Target, a DUF721 domain-containing protein from Fibrobacter: MFETKRTSNKSYTGNKVQDIQVLLERVLQKNHITEDINFKTISERFSEVVGPLLVGHVKPEKIDKNILVLKVANSALKFEMNLQKKAIIGKCNTLLGKPFIQGIRFV

Starting nanobody binder, numbered sequentially along the chain: EVQLVESGGGVVQPGGSLRLSCAASGFTISNYVMAWYRQAAGIERELIASIFRAGLLIYVDSVKGRFTISRDNSENTMYLQMNSLRAEDTGLYYCARVDPVFKENNYWGQGTLVTVSS

Here is the predicted structure of the unmutated complex.
């Protein structure tokens, strides 16, 4: 975290663009950290999310912009997993204690 | 009321065959994920085979090539054909209606005993 700066009275237009770029980078980094923490939680406890029937055939890959990406062993299982989307989202968010996961993408 | 009734267990010699049946009532079997579990003495129930709504079949490695899960939707009945039986297949076999996400919502039959001994 950078220290508070008192101070540049440089061109307001130039400073505004740089400030926006710095703020955007900080938001993106915070979002990645949050996604990584939540992904680790879901990944470590994934058997609680999908149960023993599926846990050996579905693997969490990442969270990308609040979308949980799941690797699925075959295309027939992707069909069944689509039927379970809402249930899986609900389980993930219960595990996280907040409505963080907004969707699922199967790869 | 959801009910699952297993039948077809018995005593067989190693290398023998049995066919287990699971008659379901209170729901339509093809609308759910169904599975067979077994429980040997002193061990927790283990999943051995499942049949998904669209007909996908999944087996654990120890039974692949020897066991076949199937269903007859007109009879609302699931089957397990067990071939090349081994002593380690001995146990209580349970039919289950499985919630693949919420395991606490599973429904179980009473079990049917399979004994493989010479």
């Amino acid at each position: 975290m950078f220290e508070t700066k008192r101070t540049s009275n440089k061109s307001y237009t130039g400073n505004k663009v740089q400030d926006i770029q710095v703020l955007l980078e900080r938001v993106l980094q915070k979002n990645h950290i949050t996604e990584d923490i939540n992904f680790k939680t879901i990944s470590e406890r994934f058997s609680e999310v999908v149960g023993p029937l599926l846990v050996g055939h579905v693997k969490p890959e990442k969270i990308d912009k609040n979308i949980l990406v799941l690797k699925v062993a075959n295309s027939a299982l992707k069909f069944e997993m689509n039927l379970q989307k809402k249930a899986i989202i609900g389980k993930c968010n219960t595990l996280l204690g907040k409505p963080f996961i907004q969707g699922i993408r199967f790869v | 009321e959801v009910q699952l009734v297993e039948s077809g267990g018995g005593v067989v010699q190693p290398g023998g065959s049995l066919r287990l049946s699971c008659a379901a009532s209170g729901f339509t079997i093809s609308n759910y994920v169904m599975a067979w579990y077994r429980q040997a003495a002193g061990i927790e129930r283990e999943l051995i085979a499942s049949i998904f709504r669209a007909g996908l079949l999944i087996y654990v490695d120890s039974v692949k090539g020897r066991f076949t899960i199937s269903r007859d939707n007109s009879e609302n009945t699931m089957y397990l054909q067990m071939n090349s039986l081994r002593a380690e297949d001995t146990g209580l076999y349970y039919c289950a209606r499985v919630d693949p996400v919420f395991k606490e919502n599973n429904y179980w039959g009473q079990g049917t005993l399979v004994t493989v001994s010479s």

Every structure and binding outcome here is a prediction from modeled complexes, not a measurement.

## Mutant 1: P100I

Problem: Pro100, in the binder's CDR3 loop, rests against the target's Leu54 and Gln84. Is P100I likely to strengthen binding?

Solution: No, it probably weakens it, so proline stays. The mutant cannot be placed reliably on the target, leaving no new contacts to inspect. Proline restricts the backbone, and the loop may depend on that restraint.

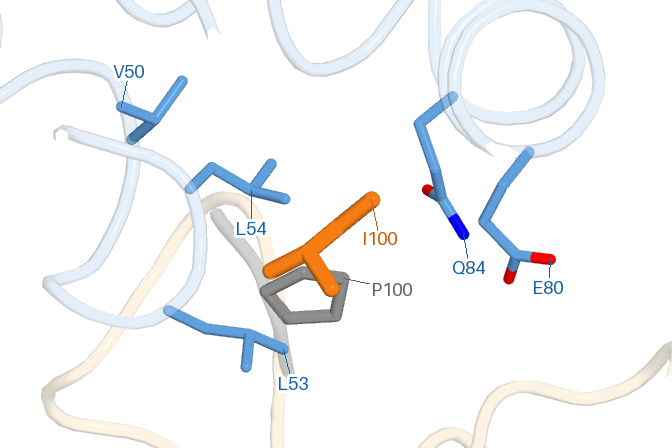
P100I, with the old side chain in gray, the new one in orange, and target residues including Leu54 and Gln84 in blue. The close-ups each come from a single predicted structure, whose polar contacts are dashed; some don't hold up in repeat predictions, and the text doesn't count them.

## Mutant 2: A54G

Problem: The binder's Ala54, in CDR2, touches Phe79 on a target helix. Would A54G likely compromise the binder's hold on the target?

Solution: Unlikely; the hold probably stays the same. Glycine makes no lasting contact with the target, which suggests that alanine's methyl group contributes little. With nothing gained, the parent sequence keeps alanine.

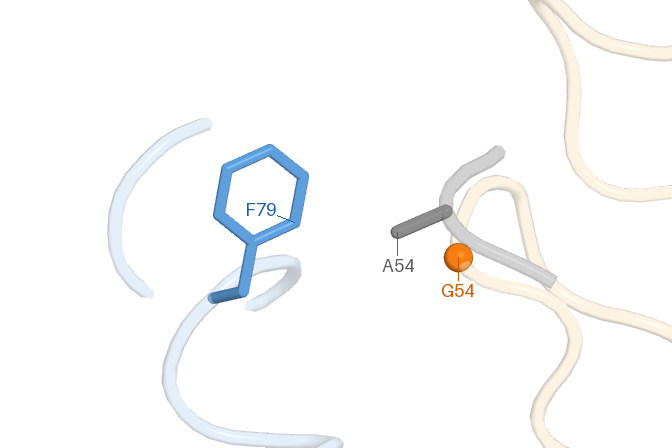
A54G beside the target's Phe79.

## Mutant 3: S50V

Problem: Ser50, in the binder's CDR2, only grazes the target's Leu53. Is the S50V mutant predicted to bind the target worse?

Solution: Yes, worse, and the swap is dropped. No dependable model of the complex emerges to explain why. Valine adds bulk and removes a hydroxyl, and either change might disturb the neighboring binder residues.

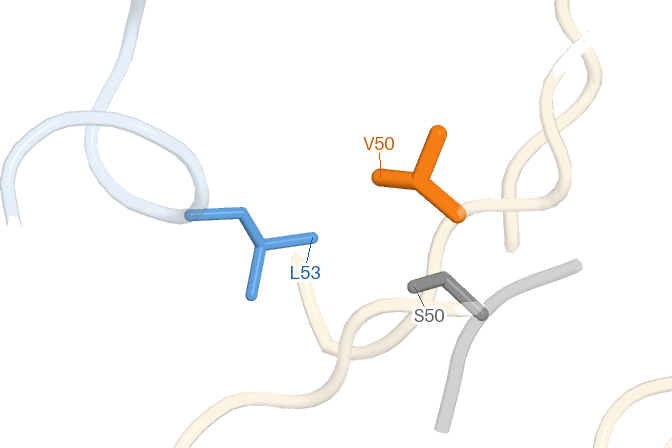
S50V beside the target's Leu53.

## Mutant 4: V33N

Problem: The binder's Val33, in CDR1, lightly brushes the target's Leu53 and Glu80. Does V33N leave the binder's affinity intact?

Solution: No, predicted affinity drops, so valine stays. Where the mutant sits on the target is uncertain. Since valine has so little direct contact, it may serve as a hydrophobic support for the binding loops, a role that polar asparagine would fill poorly.

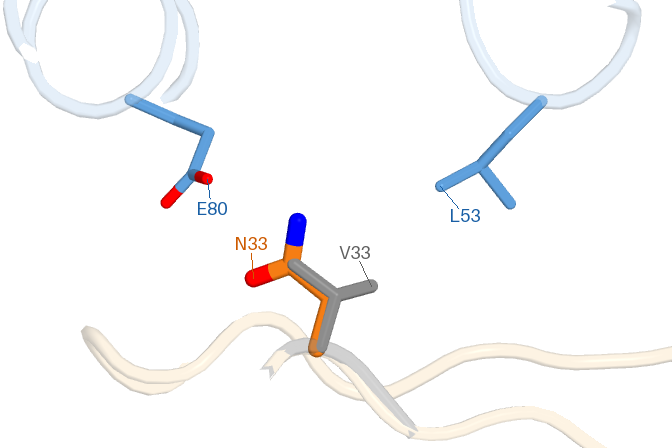
V33N laid onto the pose of the parent sequence, with the target's Leu53 and Glu80.

## Mutant 5: F102L

Problem: Phe102, in the binder's CDR3, lies against the target's Ala87 and Lys91. Can you tell whether F102L makes this a weaker binder?

Solution: Not weaker, just about equivalent in the prediction. Leucine reaches the same target residues, so a hydrophobic side chain seems sufficient here, with or without a ring. The parent sequence retains phenylalanine.

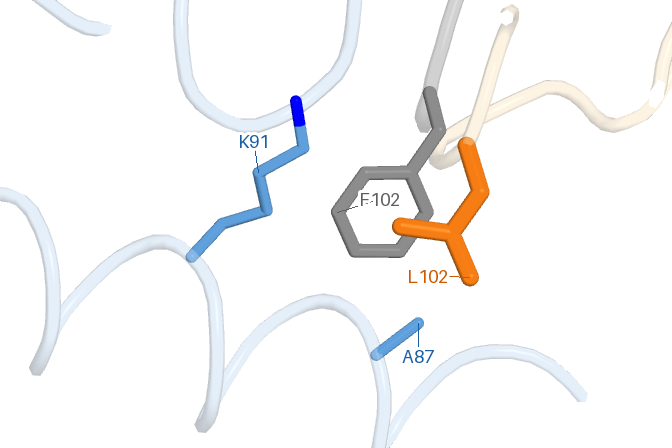
F102L with the target's Ala87 and Lys91.

## Mutant 6: R53Y

Problem: The binder's Arg53, in CDR2, forms a salt bridge with the target's Glu80 and leans on its Leu83. Is binding preserved in the R53Y mutant?

Solution: No, it is predicted to be reduced, and arginine stays. The model gives no trustworthy contacts for tyrosine. An uncharged side chain cannot form a salt bridge, however, so losing the charge pair is a plausible cause.

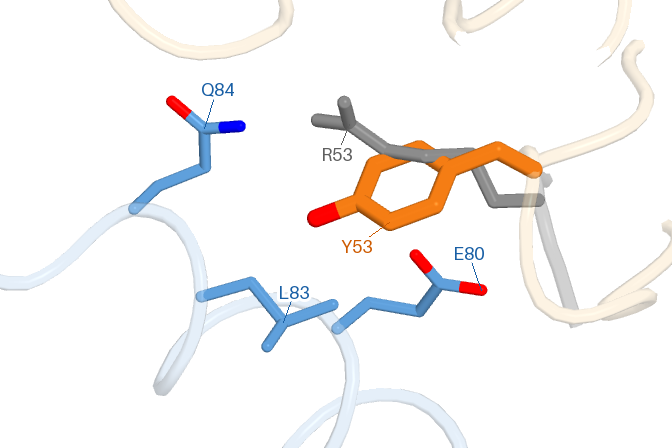
R53Y with the target's Glu80, Leu83 and Gln84.

## Mutant 7: L56F

Problem: Leu56, in the binder's CDR2, sits against the target's Ala76 and Leu77. Is L56F likely to strengthen binding?

Solution: Yes, likely. Phenylalanine keeps those partners and also reaches the target's His57 and Asn74. Nearby, binder Ala54 picks up target Ala76, and binder Ile58 picks up target Leu53. The broad ring appears to span the space between the target's helix and its adjoining loops, seating CDR2 more snugly. L56F joins the parent sequence.

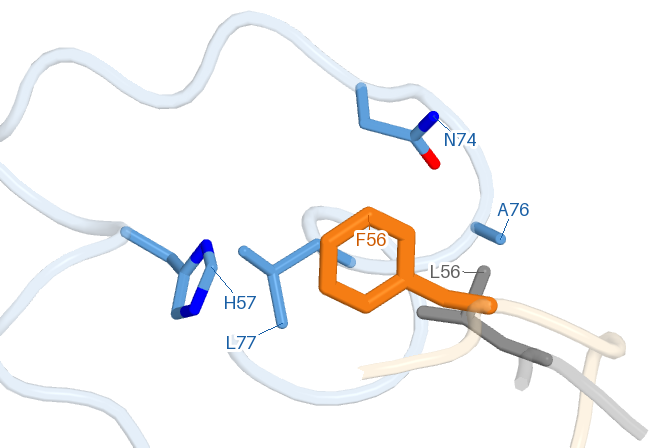
L56F with the target's His57, Asn74, Ala76 and Leu77.

## Mutant 8: F52I

Problem: The binder's Phe52, in CDR2, nestles among the target's Leu53, Leu54, Leu77 and Glu80. Would F52I likely compromise the binder's hold?

Solution: Yes, likely compromising it severely. The mutant finds no convincing bound position. Isoleucine is also hydrophobic, but it is smaller and probably cannot fill this cluster of leucines as the flat ring does. Phenylalanine stays.

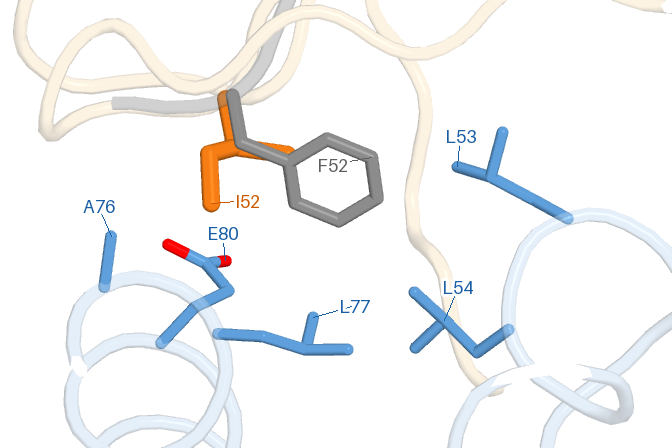
F52I with the target's Leu53, Leu54, Ala76, Leu77 and Glu80.

## Mutant 9: I58N

Problem: Ile58, in the binder's CDR2, now touches the target's Leu53 and His57. Is the I58N mutant going to bind worse?

Solution: No, it is expected to bind about equally. Asparagine only skims target His57 and lets go of target Leu53, which gains a contact from binder Val98. That may compensate, or isoleucine's contacts may simply be worth little. The swap is not carried forward.

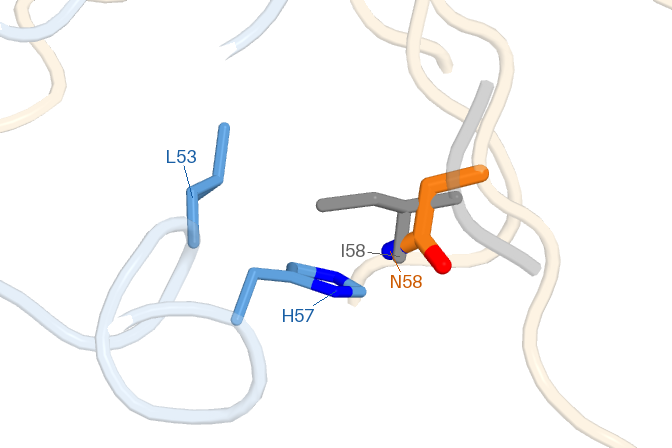
I58N with the target's Leu53 and His57.

## Mutant 10: V101N

Problem: The binder's Val101, in CDR3, fits against the target's Gln84, Ala87 and Lys91, and its backbone forms a hydrogen bond with that lysine. Does V101N leave affinity intact?

Solution: No, predicted affinity drops sharply, so valine stays. The modeled complex is too uncertain to show new contacts. Burying a polar amide against this helix would probably be costly, and any resulting shift could also break the backbone hydrogen bond.

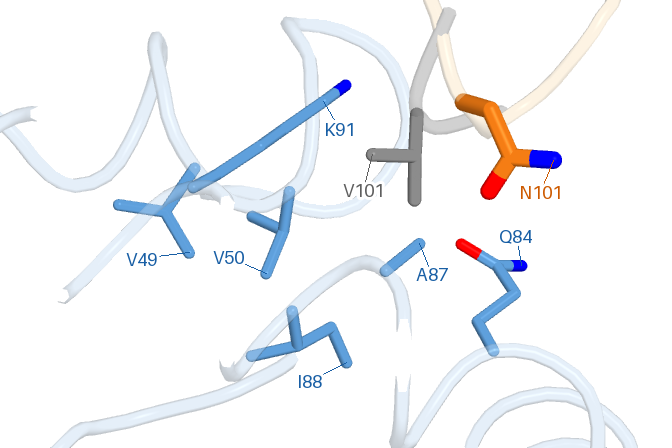
V101N among target residues including Gln84, Ala87, Ile88 and Lys91.

## Mutant 11: P100Y

Problem: Return to the binder's Pro100, which meets the target's Leu54 and Gln84 from CDR3. Would you say that P100Y makes this a weaker binder?

Solution: Yes, a weaker binder by prediction, and proline is kept. As with isoleucine, no reliable placement emerges. Tyrosine may be too bulky, but both swaps also remove proline's backbone restraint, which could be the common cause.

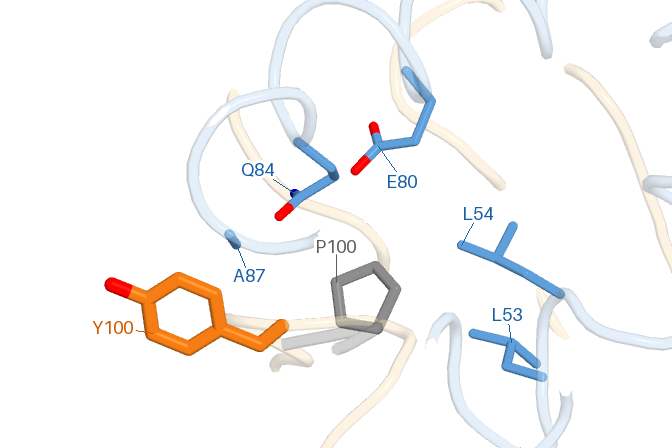
P100Y laid onto the pose of the parent sequence, with target residues including Leu54, Glu80 and Gln84.

## Mutant 12: A54V

Problem: In the parent sequence, Ala54 of CDR2 contacts the target's Ala76 and Phe79. Is binding preserved in the A54V mutant?

Solution: No, computed binding is reduced, and the swap is set aside. Valine's contacts cannot be assigned with confidence. Since glycine is tolerated here, one possibility is that valine's branch, right next to the backbone, crowds the site or strains the loop.

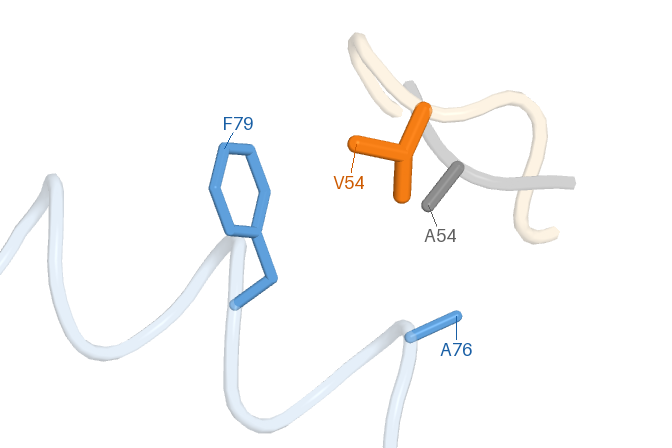
A54V with the target's Ala76 and Phe79.

## Mutant 13: S50V

Problem: The binder's Ser50 still makes only glancing contact with the target's Leu53, but CDR2 now carries L56F. Is S50V likely to strengthen binding in this setting?

Solution: No, it probably weakens it again, and serine stays. The bound arrangement is once more unresolved. The same outcome in both backgrounds suggests a local need for serine's small size or its hydroxyl.

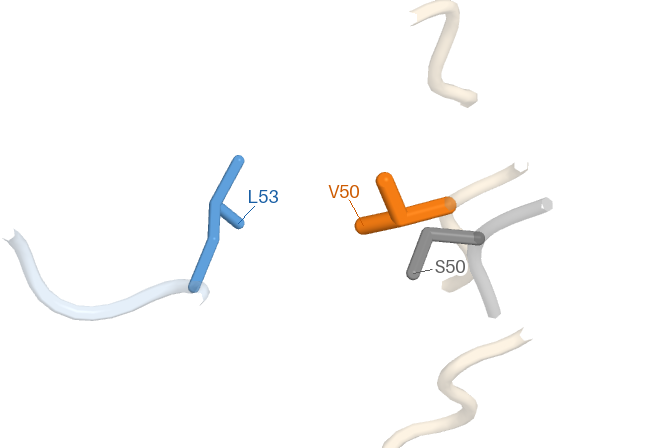
S50V next to the target's Leu53.

## Mutant 14: V33Q

Problem: Val33, in the binder's CDR1, lies just within reach of the target's Leu53 and Glu80. Would V33Q likely compromise the binder's hold?

Solution: Yes, likely by a large margin, so valine remains. The model offers no credible placement for the mutant. Asparagine and glutamine both fare badly here, which fits the idea that the binder needs a compact, nonpolar support at this position.

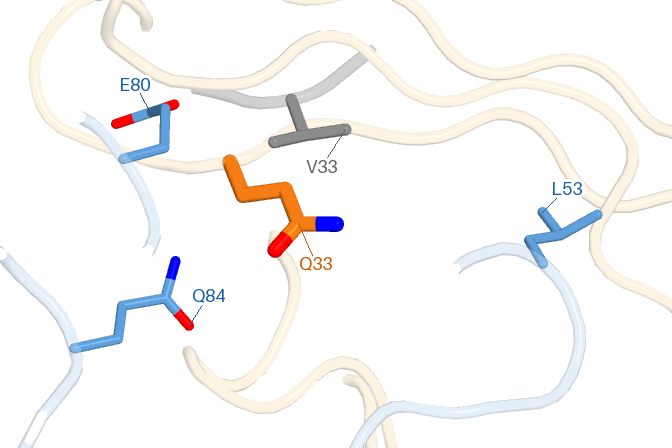
V33Q with the target's Leu53, Glu80 and Gln84.

## Mutant 15: A54F

Problem: Consider again the binder's Ala54, in CDR2, against the target's Ala76 and Phe79. Is the A54F mutant going to bind worse?

Solution: No, it is predicted to bind better. Phenylalanine retains those contacts and extends to the target's Glu80 and Leu83. Size alone therefore seems not to be valine's difficulty. Phenylalanine is unbranched at its first side-chain carbon, and may carry its bulk clear of the loop to lie along the target helix. The parent sequence now carries A54F/L56F.

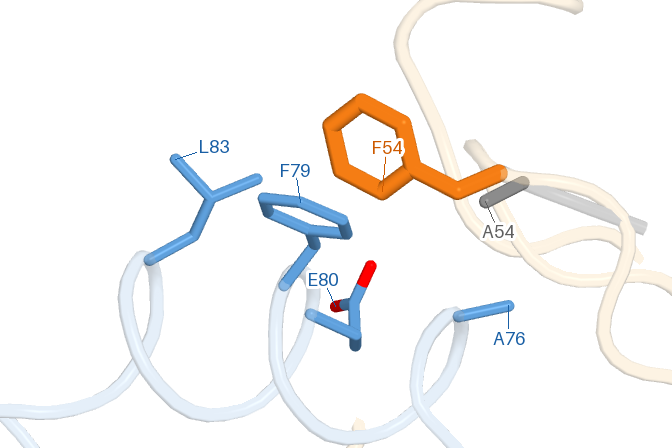
A54F with the target's Ala76, Phe79, Glu80 and Leu83.

## Mutant 16: K103P

Problem: Lys103, in the binder's CDR3, has no persistent contact with the target. Does K103P leave affinity as it is?

Solution: No, predicted affinity actually increases, and greatly. The new proline settles against Pro52 in a target loop. It adds a nonpolar contact and may also stiffen CDR3 in its bound shape, though this mutant cannot separate those effects from the removal of lysine's charge. The parent sequence becomes A54F/L56F/K103P.

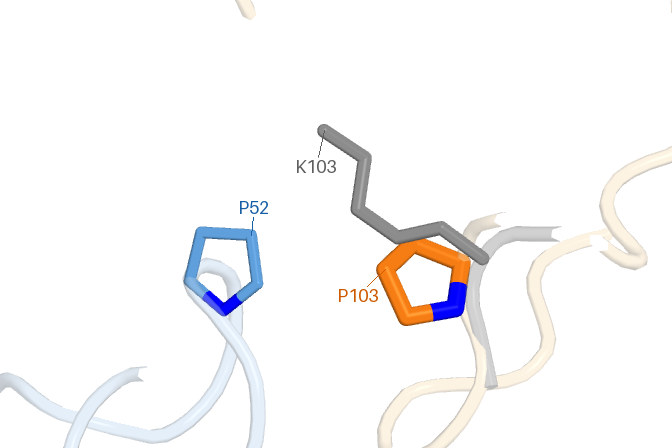
K103P beside the target's Pro52.

## Mutant 17: P100I

Problem: With K103P in place, the binder's Pro100, in the same loop, rests on the target's Leu54. Might you tell me whether P100I now makes this a weaker binder?

Solution: Yes, a far weaker one in the prediction, so proline stays. Isoleucine touches the target's Leu54 and Gln84, but binder Phe54 loses target Leu83 and binder Phe102 loses target Ala87. Replacing proline seems to alter the loop and how the binder sits, so that a local gain comes with losses elsewhere.

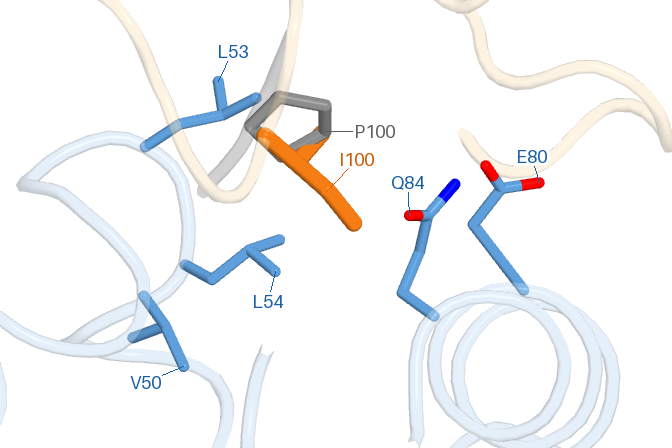
P100I with the target's Val50, Leu53, Leu54, Glu80 and Gln84.

## Mutant 18: I58L

Problem: The binder's Ile58, in CDR2, lies against the target's Leu53 and His57. Is binding preserved in the I58L mutant?

Solution: No, it is predicted to be greatly reduced, and isoleucine stays. Leucine keeps target His57 but loses target Leu53, while binder Phe56 loses its own contact with that histidine. I58N also gives up target Leu53, with little effect, so that loss alone is a poor explanation. Leucine's shape may instead displace the neighboring ring, although the two swaps are made in different parent sequences.

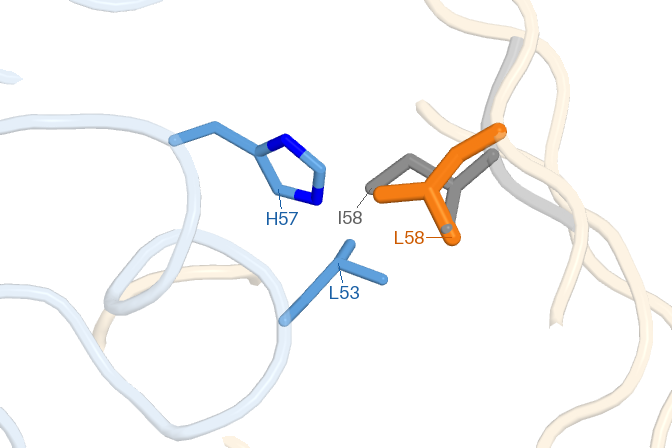
I58L with the target's Leu53 and His57.

## What the target wants

The best design carries A54F/L56F/K103P and is predicted to bind far better than the starting nanobody, with a confidently modeled interface.

Its sequence: EVQLVESGGGVVQPGGSLRLSCAASGFTISNYVMAWYRQAAGIERELIASIFRFGFLIYVDSVKGRFTISRDNSENTMYLQMNSLRAEDTGLYYCARVDPVFPENNYWGQGTLVTVSS

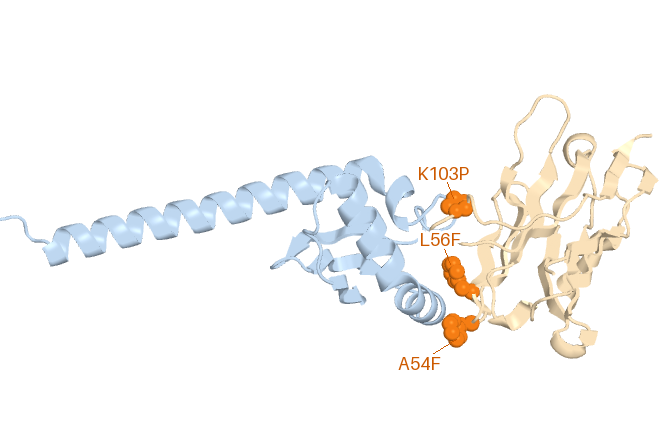
The whole final complex, with the target in pale blue, the binder in pale orange, and the side chains that differ from the start as orange spheres.

The predictions favor a largely hydrophobic binding surface with an aromatic CDR2. Binder Phe52 sits among the target's Leu53, Leu54, Leu77 and Glu80, where isoleucine is a very poor substitute. Binder Phe54 covers the target's Ala76, Phe79 and Leu83, and binder Phe56 meets the target's His57, Asn74 and Leu77. Amid these rings, binder Arg53 supplies a positive charge for target Glu80. Binder Ile58 touches target His57 and joins framework Leu47 against target Leu53.

In the binder's CDR3, the predictions favor rigid and nonpolar residues. Prolines at positions 100 and 103 meet the target's Leu54 and Pro52, respectively. Binder Val101 fits against the target's Gln84, Ala87 and Lys91, with a backbone hydrogen bond to the lysine, while binder position 102 accepts either phenylalanine or leucine.

The predictions argue against polar amides at binder positions 33 and 101, valine at 50 or 54, tyrosine in place of Arg53, and isoleucine or tyrosine in place of Pro100. They also caution against assuming that a slight contact or a conservative swap makes a change safe: binder Val33 and Ser50 are best left alone, and position 58 strongly favors isoleucine over its isomer, leucine.